Student: How does this starting minibinder sit on flagellum biosynthesis protein FlbT?

Target: MPLSLTLRPNERLVVNGCAIRNSNRRHTILIESRADVVRSSDLLEESSANTPVTRVYFKIQTALIYAKMRDDLVPLIQRGLAELATVFGGASLSAIFEAANYVSQANYYMALAELRPVIEHEAKLLEKIAHKTGEDAGSIPSEAAGIAAE

Starting design: ETFGITLLRYLYKIFRMKLNGASAEELRAFLEANRSKLSREIQRILARFIDRVASGADADEARRRGYRFSPEDNAYIDQ

Predicted structure:
């Protein structure tokens, strides 16, 4: 099925592992064949990779975009996923195991997809913890990510 | 094998055992049988993971979602 994409100036996307950056103008392109597309909305900025799950997500994203870094990144990614598996349960635990398997198959696109719900779950729990302690300016401890497994 | 890969494979093995109906006692026996292969840090982490999954709640949720270990998963785990 053809896919029409309207790209903002300088918007980034990845198509079948190929990183593309739009020019300084708005363009609409048509992808006429089936492709694995990751839009800028699914790309995590490095400055936003500040939680246990987002740090792993960013490493997987980097491996998707920069194939030459995979040998260095894959062991770090799998260590990160193992650590997440010790603190998440339920659907998030299953998603973490699925992501780990996709990484072992070099399917970084699907690994990212598995982790998006885990990022959302983590964010909601961290937001709840920050809200409940809102007047205290403490940092969010690593244990908050473990609570996210609930 | 690196620390993270070793840890991940053992977490998979334990969870696969739990999905197949292993008791908490059986999971702990599995850890005891493998301690000599594992760093103390990995041993502590696995013991904690066993305690958490012992109730079966995580395995029940996985079964409800239709999660099962594919041939590819098993090959990765058993490397």
């Amino acid at each position: 099925m053809p896919l029409s994409l309207t790209l903002r100036p300088n918007e980034r996307l990845v198509v079948n592992g190929c990183a593309i950056r739009n020019s300084n103008r708005r363009h609409t392109i048509l992808i006429e064949s089936r492709a694995d597309v990751v839009r800028s909305s699914d790309l995590l900025e490095e400055s936003s990779a500040n939680t246990p799950v987002t740090r792993v997500y960013f490493k997987i994203q980097t491996a998707l975009i920069y194939a030459k870094m995979r040998d260095d990144l894959v062991p770090l990614i799998q260590r990160g996923l193992a650590e997440l598996a010790t603190v998440f349960g339920g659907a998030s635990l299953s998603a973490i195991f699925e992501a780990a398997n996709y990484v072992s198959q070099a399917n970084y696109y699907m690994a990212l997809a598995e982790l998006r719900p885990v990022i959302e779950h983590e964010a909601k729990l961290l937001e709840k913890i920050a809200h409940k302690t809102g007047e205290d300016a403490g940092s969010i401890p690593s244990e908050a990510a473990g609570i996210a497994a609930e | 094998e690196t620390f993270g890969i070793t840890l991940l494979r053992y977490l998979y093995k334990i969870f696969r055992m739990k999905l197949n109906g292993a008791s908490a006692e059986e999971l702990r026996a599995f850890l005891e049988a493998n301690r000599s292969k594992l760093s103390r840090e990995i041993q502590r982490i696995l013991a904690r993971f066993i305690d958490r999954v012992a109730s079966g709640a995580d395995a029940d949720e996985a079964r409800r979602r239709g999660y099962r270990f594919s041939p590819e998963d098993n090959a990765y785990i058993d490397q």

Tutor: Its first helix lays Leu7, Leu8, Leu11, Tyr12 and Phe15 across a helical target patch around Ala82 and Phe97, while binder Arg52 and Asp58 hydrogen-bond to the target backbone. All structures and outcomes here are computed, not measured.

Student: If L11V and R52I are made, does binding suffer?

Tutor: Yes, predicted binding suffers. Binder Leu11 rests against target Ala82, Thr86 and Phe97, and binder Arg52 bonds to the target backbone at Ala85, Thr86 and Phe88. Valine is shorter and isoleucine's side chain cannot hydrogen-bond, perhaps explaining why the variant has no reliable placement.

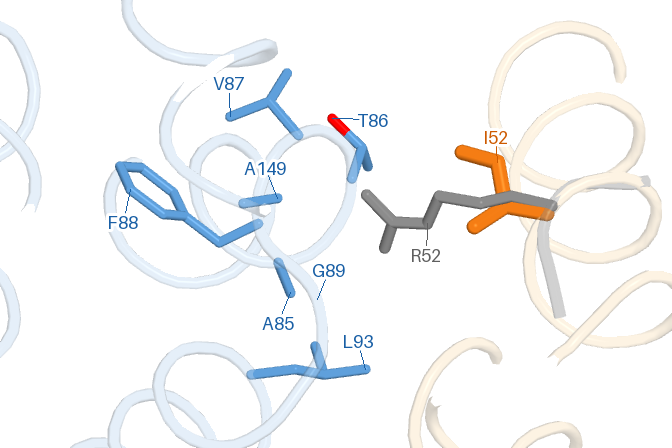
R52I on the earlier pose near target Ala85, Thr86 and Phe88, with the old side chain gray, the new orange and target residues blue. Throughout, dashed lines are the polar contacts of just the one model drawn; the discussion ignores those that don't recur across predictions.

Student: Is L7Y with R65F a gain, a loss or neutral?

Tutor: A predicted loss. Binder Leu7 and Arg65 lie against target Ala82 and Ala91, respectively. Aromatic rings may fit those spots poorly, though their placement is uncertain.

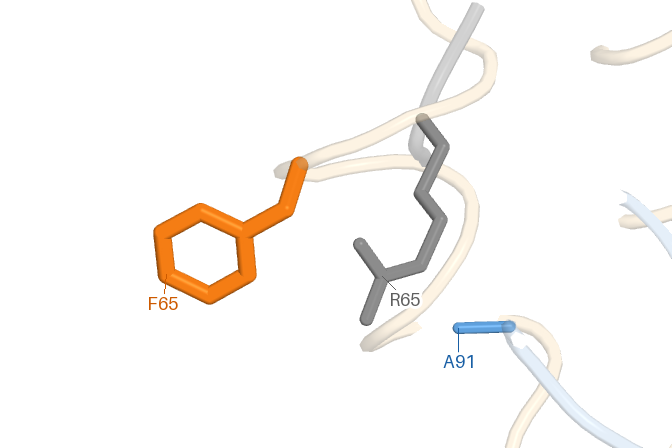
R65F on the earlier pose beside target Ala91.

Student: What would you expect from R52T with E61L?

Tutor: Expect weaker binding. Threonine probably cannot reach the backbone that arginine holds, and binder Glu61's contact with target Gly90 may also be disturbed. No dependable pose emerges.

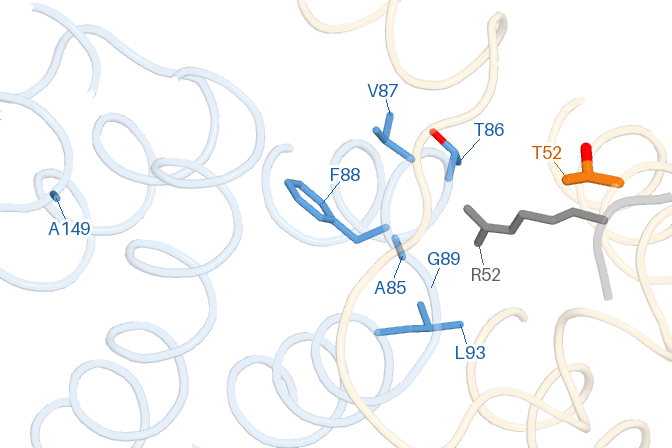
R52T near target Ala85, Thr86 and Phe88.

Student: Does L8D with L11I bind better or worse than the running best?

Tutor: Worse; modelled binding drops. Binder Leu8 nestles among target Ala82, Phe97 and Ala100, a nonpolar setting where burying aspartate should be costly. The pose is unresolved, and isoleucine's different branching could contribute.

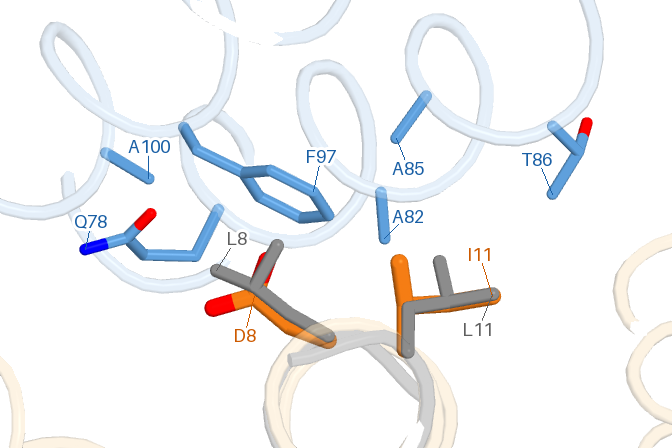
L8D and L11I on the earlier pose near target Ala82, Thr86 and Phe97.

Student: Does I45H with R52V improve binding?

Tutor: No, predicted binding declines, with no settled pose. Binder Ile45 only grazes target Thr86, so losing arginine's hydrogen bonds seems the likelier cause, although neither replacement is isolated.

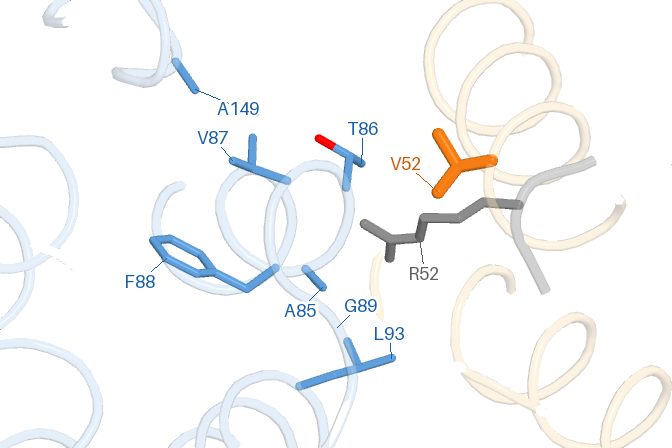
R52V near target Ala85, Thr86 and Phe88.

Student: Say whether F49D with S70T hurts or helps.

Tutor: It hurts predicted binding. Binder Phe49 brushes target Ala85, Thr86 and Leu93, while binder Ser70 has no lasting contact. A charge may be unwelcome beside that largely nonpolar patch, but the new arrangement is unclear.

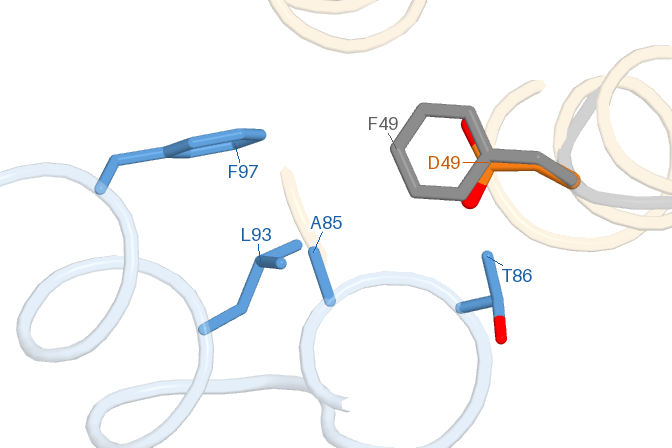
F49D on the earlier pose near target Ala85, Thr86 and Leu93.

Student: Would binding suffer with R52F and Y76A?

Tutor: Yes, it is predicted to suffer, and the binder cannot be placed reliably. Phenylalanine offers bulk without arginine's hydrogen-bond donors, and alanine removes the binder ring that leans on target Ser104. Either could matter.

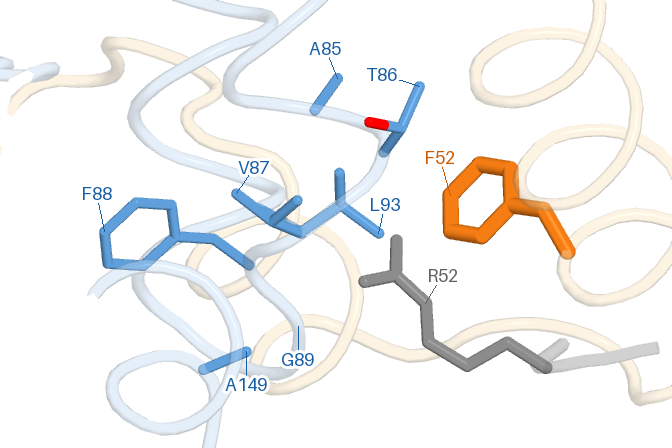
R52F on the earlier pose near target Ala85, Thr86 and Phe88.

Student: How would you label F15Y with D73V?

Tutor: A computed loss, with an uncertain pose. Binder Phe15 meets target Leu93 and Phe97, where an added hydroxyl might lack a partner. Valine also cannot keep binder Asp73's hydrogen bond to target Asn101.

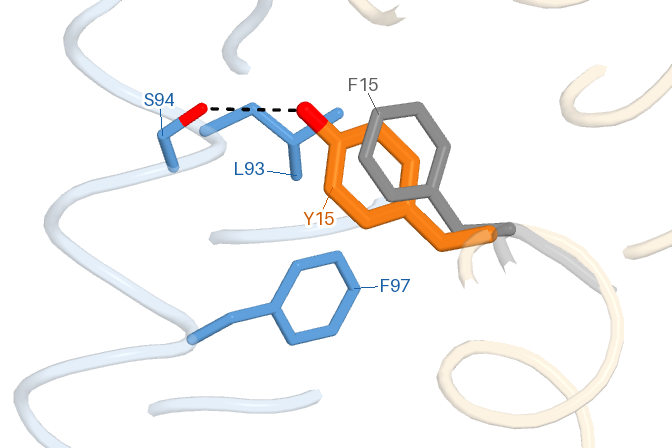
F15Y near target Leu93, Ser94 and Phe97.

Student: What should I expect from I5A with D73T?

Tutor: Expect much stronger binding; this becomes the running best. Binder Ile5 presses on target Gln78, whereas alanine scarcely reaches it. Binder Thr73 has no steady contact, giving up the bond to target Asn101 but removing a negative charge near target Glu98.

The pose shifts: binder Thr2 meets target Pro75, binder Leu8 trades target Phe97 for Leu81, and binder Arg65 leaves target Ala91. Less repulsion or more room could explain the gain.

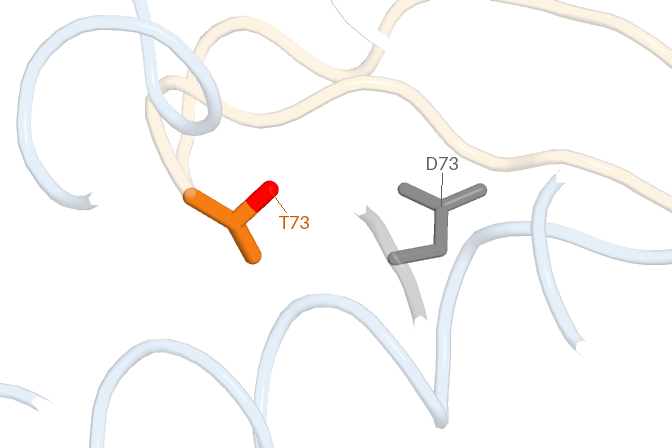
D73T with the old binder laid onto the new pose and no target residue close enough to draw.

Student: I'm considering L11W with R52H. Better or worse?

Tutor: Far worse in predicted binding, with no trustworthy pose. Tryptophan may crowd binder Leu11's seat among target Ala82, Thr86 and Phe97, while histidine probably falls short of the target backbone at Ala85 and Phe88.

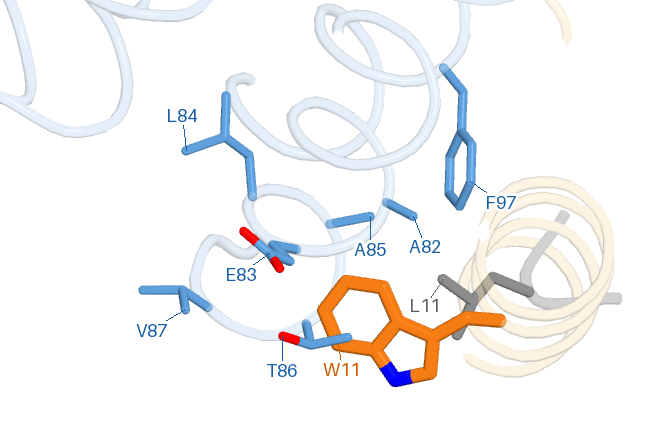
L11W on the earlier pose near target Ala82, Thr86 and Phe97.

Student: Does F3Y with F49E improve on the running best?

Tutor: No, computed binding declines sharply. Binder Phe3 and Phe49 rest on target Arg79 and Leu93, respectively. The variant sits differently, its Tyr3 skimming target Asp72 and its Glu49 meeting target Tyr66. Putting a charge at a nonpolar contact may disfavor the former arrangement.

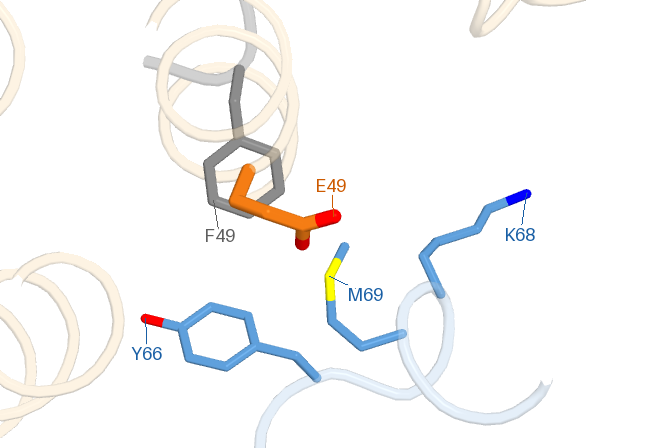
F49E near target Tyr66, Lys68 and Met69, with the old binder laid onto the new pose.

Student: Does G4S with D78Y hurt or help?

Tutor: It hurts predicted binding badly. Binder Gly4 lies lightly against target Gln78, Arg79 and Ala82; serine presses on the first two. Binder position 78 makes no steady contact either way. The binder shifts, regaining target Ala91 but losing Pro75, so serine may act as a wedge.

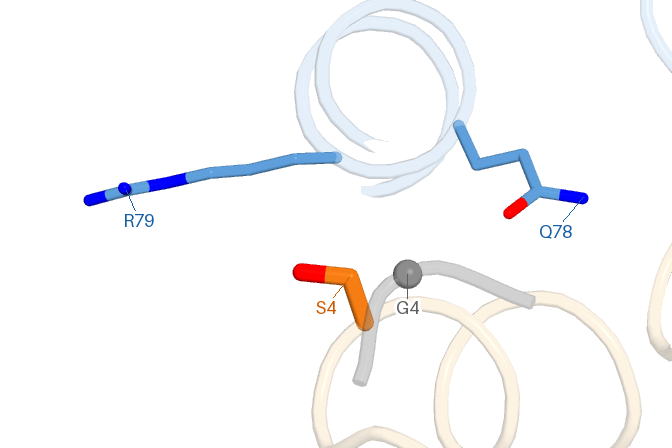
G4S beside target Gln78 and Arg79.

Student: If F49L and Y76F are made, does binding suffer?

Tutor: Yes, heavily, the prediction says. In the running best, binder Phe49 touches target Leu93 and binder Tyr76 touches target Pro52. Losing the first's ring or the second's hydroxyl could matter; without a credible pose, the contacts cannot say which.

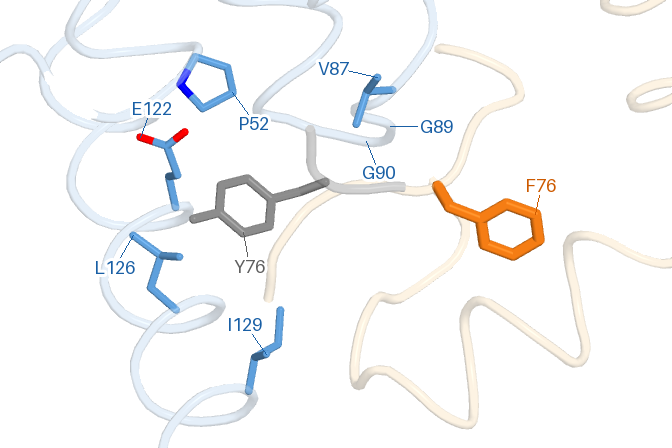
Y76F on the earlier pose near target Pro52, Val87 and Leu126.

Student: Gain, loss or neutral for Y67F with Y76F?

Tutor: A predicted gain, and the new running best. Binder Tyr67 only brushes target Phe88, but in a shifted pose Phe67 settles against target Phe97 and Glu98, plausibly a better home for a ring. Binder Phe76 leaves target Pro52 and grazes Gln78. Among other changes, binder Glu72 bonds to target Gln105, while binder Leu11 loses target Phe97. Since Y76F appears here too, F49L looks the likelier culprit in the previous step.

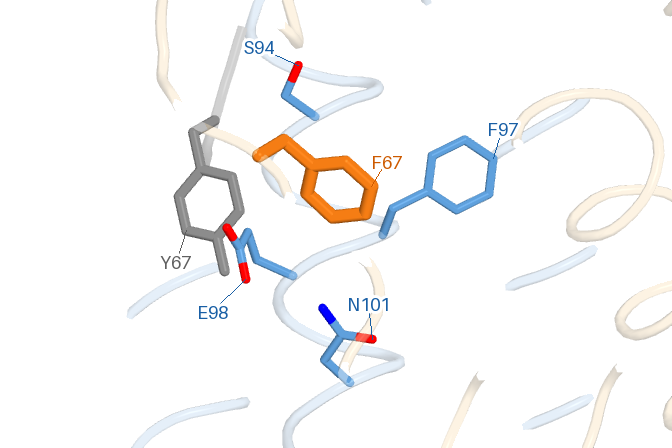
Y67F near target Phe97 and Glu98, with the old binder laid onto the new pose.

Student: What would you expect from F3Y with Y12M?

Tutor: Expect much stronger binding; both replacements enter the running best. Binder Tyr3 keeps the contact with target Arg79, and binder Met12 keeps target Phe97 while dropping Ala100. Flexible methionine may fit that ring better, but the contacts do not explain so large a gain. F3Y's presence here also points suspicion at F49E in their earlier pairing.

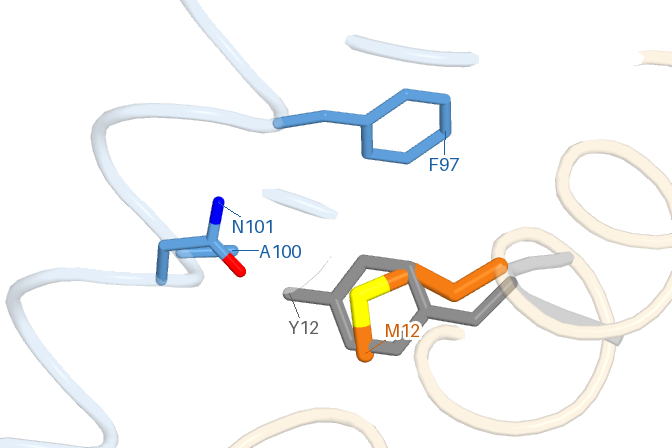
Y12M near target Phe97, Ala100 and Asn101.

Student: Is L8M with E61L better or worse than the running best?

Tutor: Much worse; predicted binding falls. Binder Leu8 contacts target Gln78, Leu81 and Ala82; methionine exchanges Gln78 for target Phe97 and Ala100. Binder Leu61 loses glutamate's contact with target Gly90, and in the shifted pose binder Asp58 loses its backbone bond there. The added packing apparently cannot offset loosening the binder's fourth helix.

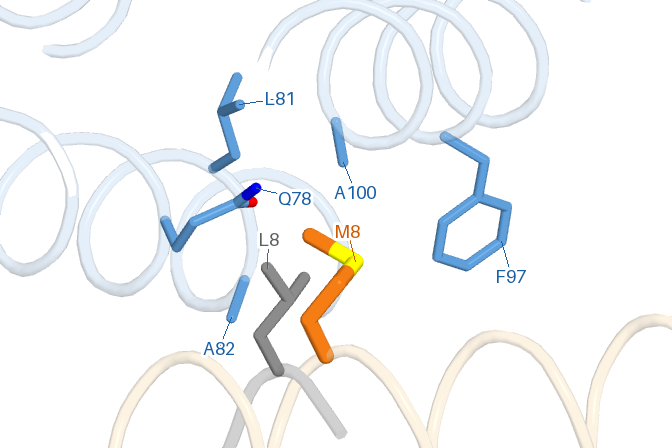
L8M among target Leu81, Ala82, Phe97 and Ala100.

Student: Does L8N with R68L improve binding?

Tutor: No, modelled binding declines steeply. Binder Asn8 bonds to target Gln78's backbone and keeps Ala82 but loses Leu81, probably a poor trade in a nonpolar patch. Binder Arg68's backbone bond to target Asn101 also disappears, leaving leucine just skimming target Glu98.

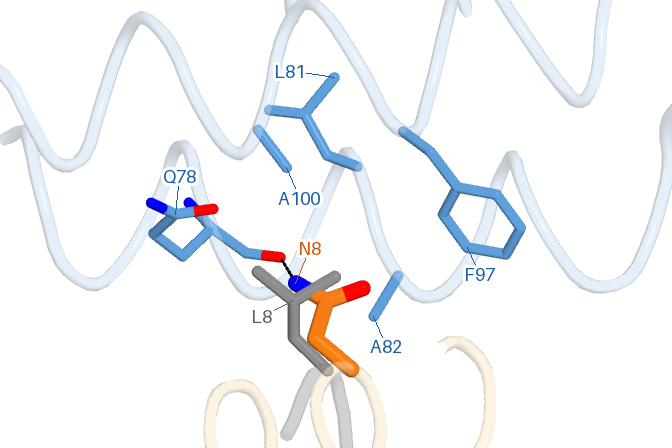
L8N near target Gln78, Leu81 and Ala82.

Student: Say whether M12L with E72A hurts or helps.

Tutor: Neither; predicted binding is about the same, so the running best stays. Binder Leu12 still meets target Phe97, and binder Ala72 still lies against target Ser104 and Gln105, without glutamate's hydrogen bond to the latter. That bond seems dispensable, unless the replacements offset each other.

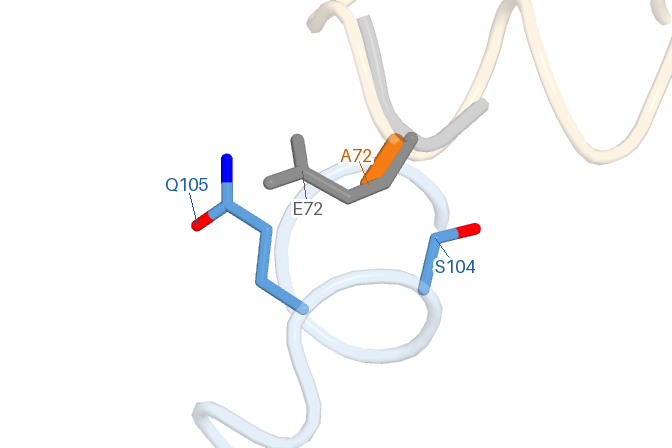
E72A beside target Ser104 and Gln105.

Student: Which design is best overall?

Tutor: The one carrying F3Y, I5A, Y12M, Y67F, D73T and Y76F, predicted to bind far better than the start: ETYGATLLRYLMKIFRMKLNGASAEELRAFLEANRSKLSREIQRILARFIDRVASGADADEARRRGFRFSPETNAFIDQ

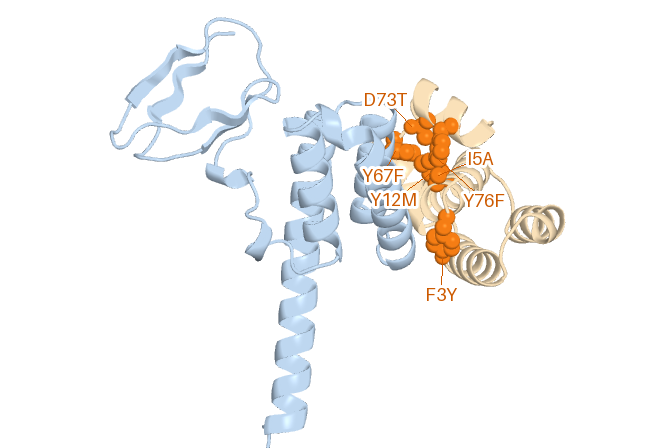
The final complex, with the target pale blue, the binder pale orange and side chains that differ from the start as orange spheres.

Student: What does this target want from a binder?

Tutor: The predictions favor nonpolar side chains over target Leu81, Ala82, Leu93 and Phe97: binder Leu8, Leu11, Phe15, Phe49 and Phe67, with methionine or leucine at position 12. Nearby, they favor small residues at binder positions 4 and 5, and a ring at 3 against target Arg79.

Around that patch, they favor polar anchors: binder Arg52 and Asp58 bonding to the target backbone between Ala85 and Gly90, and binder Ser70, uncharged Thr73 and Arg68's backbone all bonding to target Asn101 in the best design.

They argue against replacing binder Arg52, putting polar side chains at binder positions 8 or 49, and possibly placing negative charge near target Glu98. Every step pairs replacements, so each single-position preference remains an inference.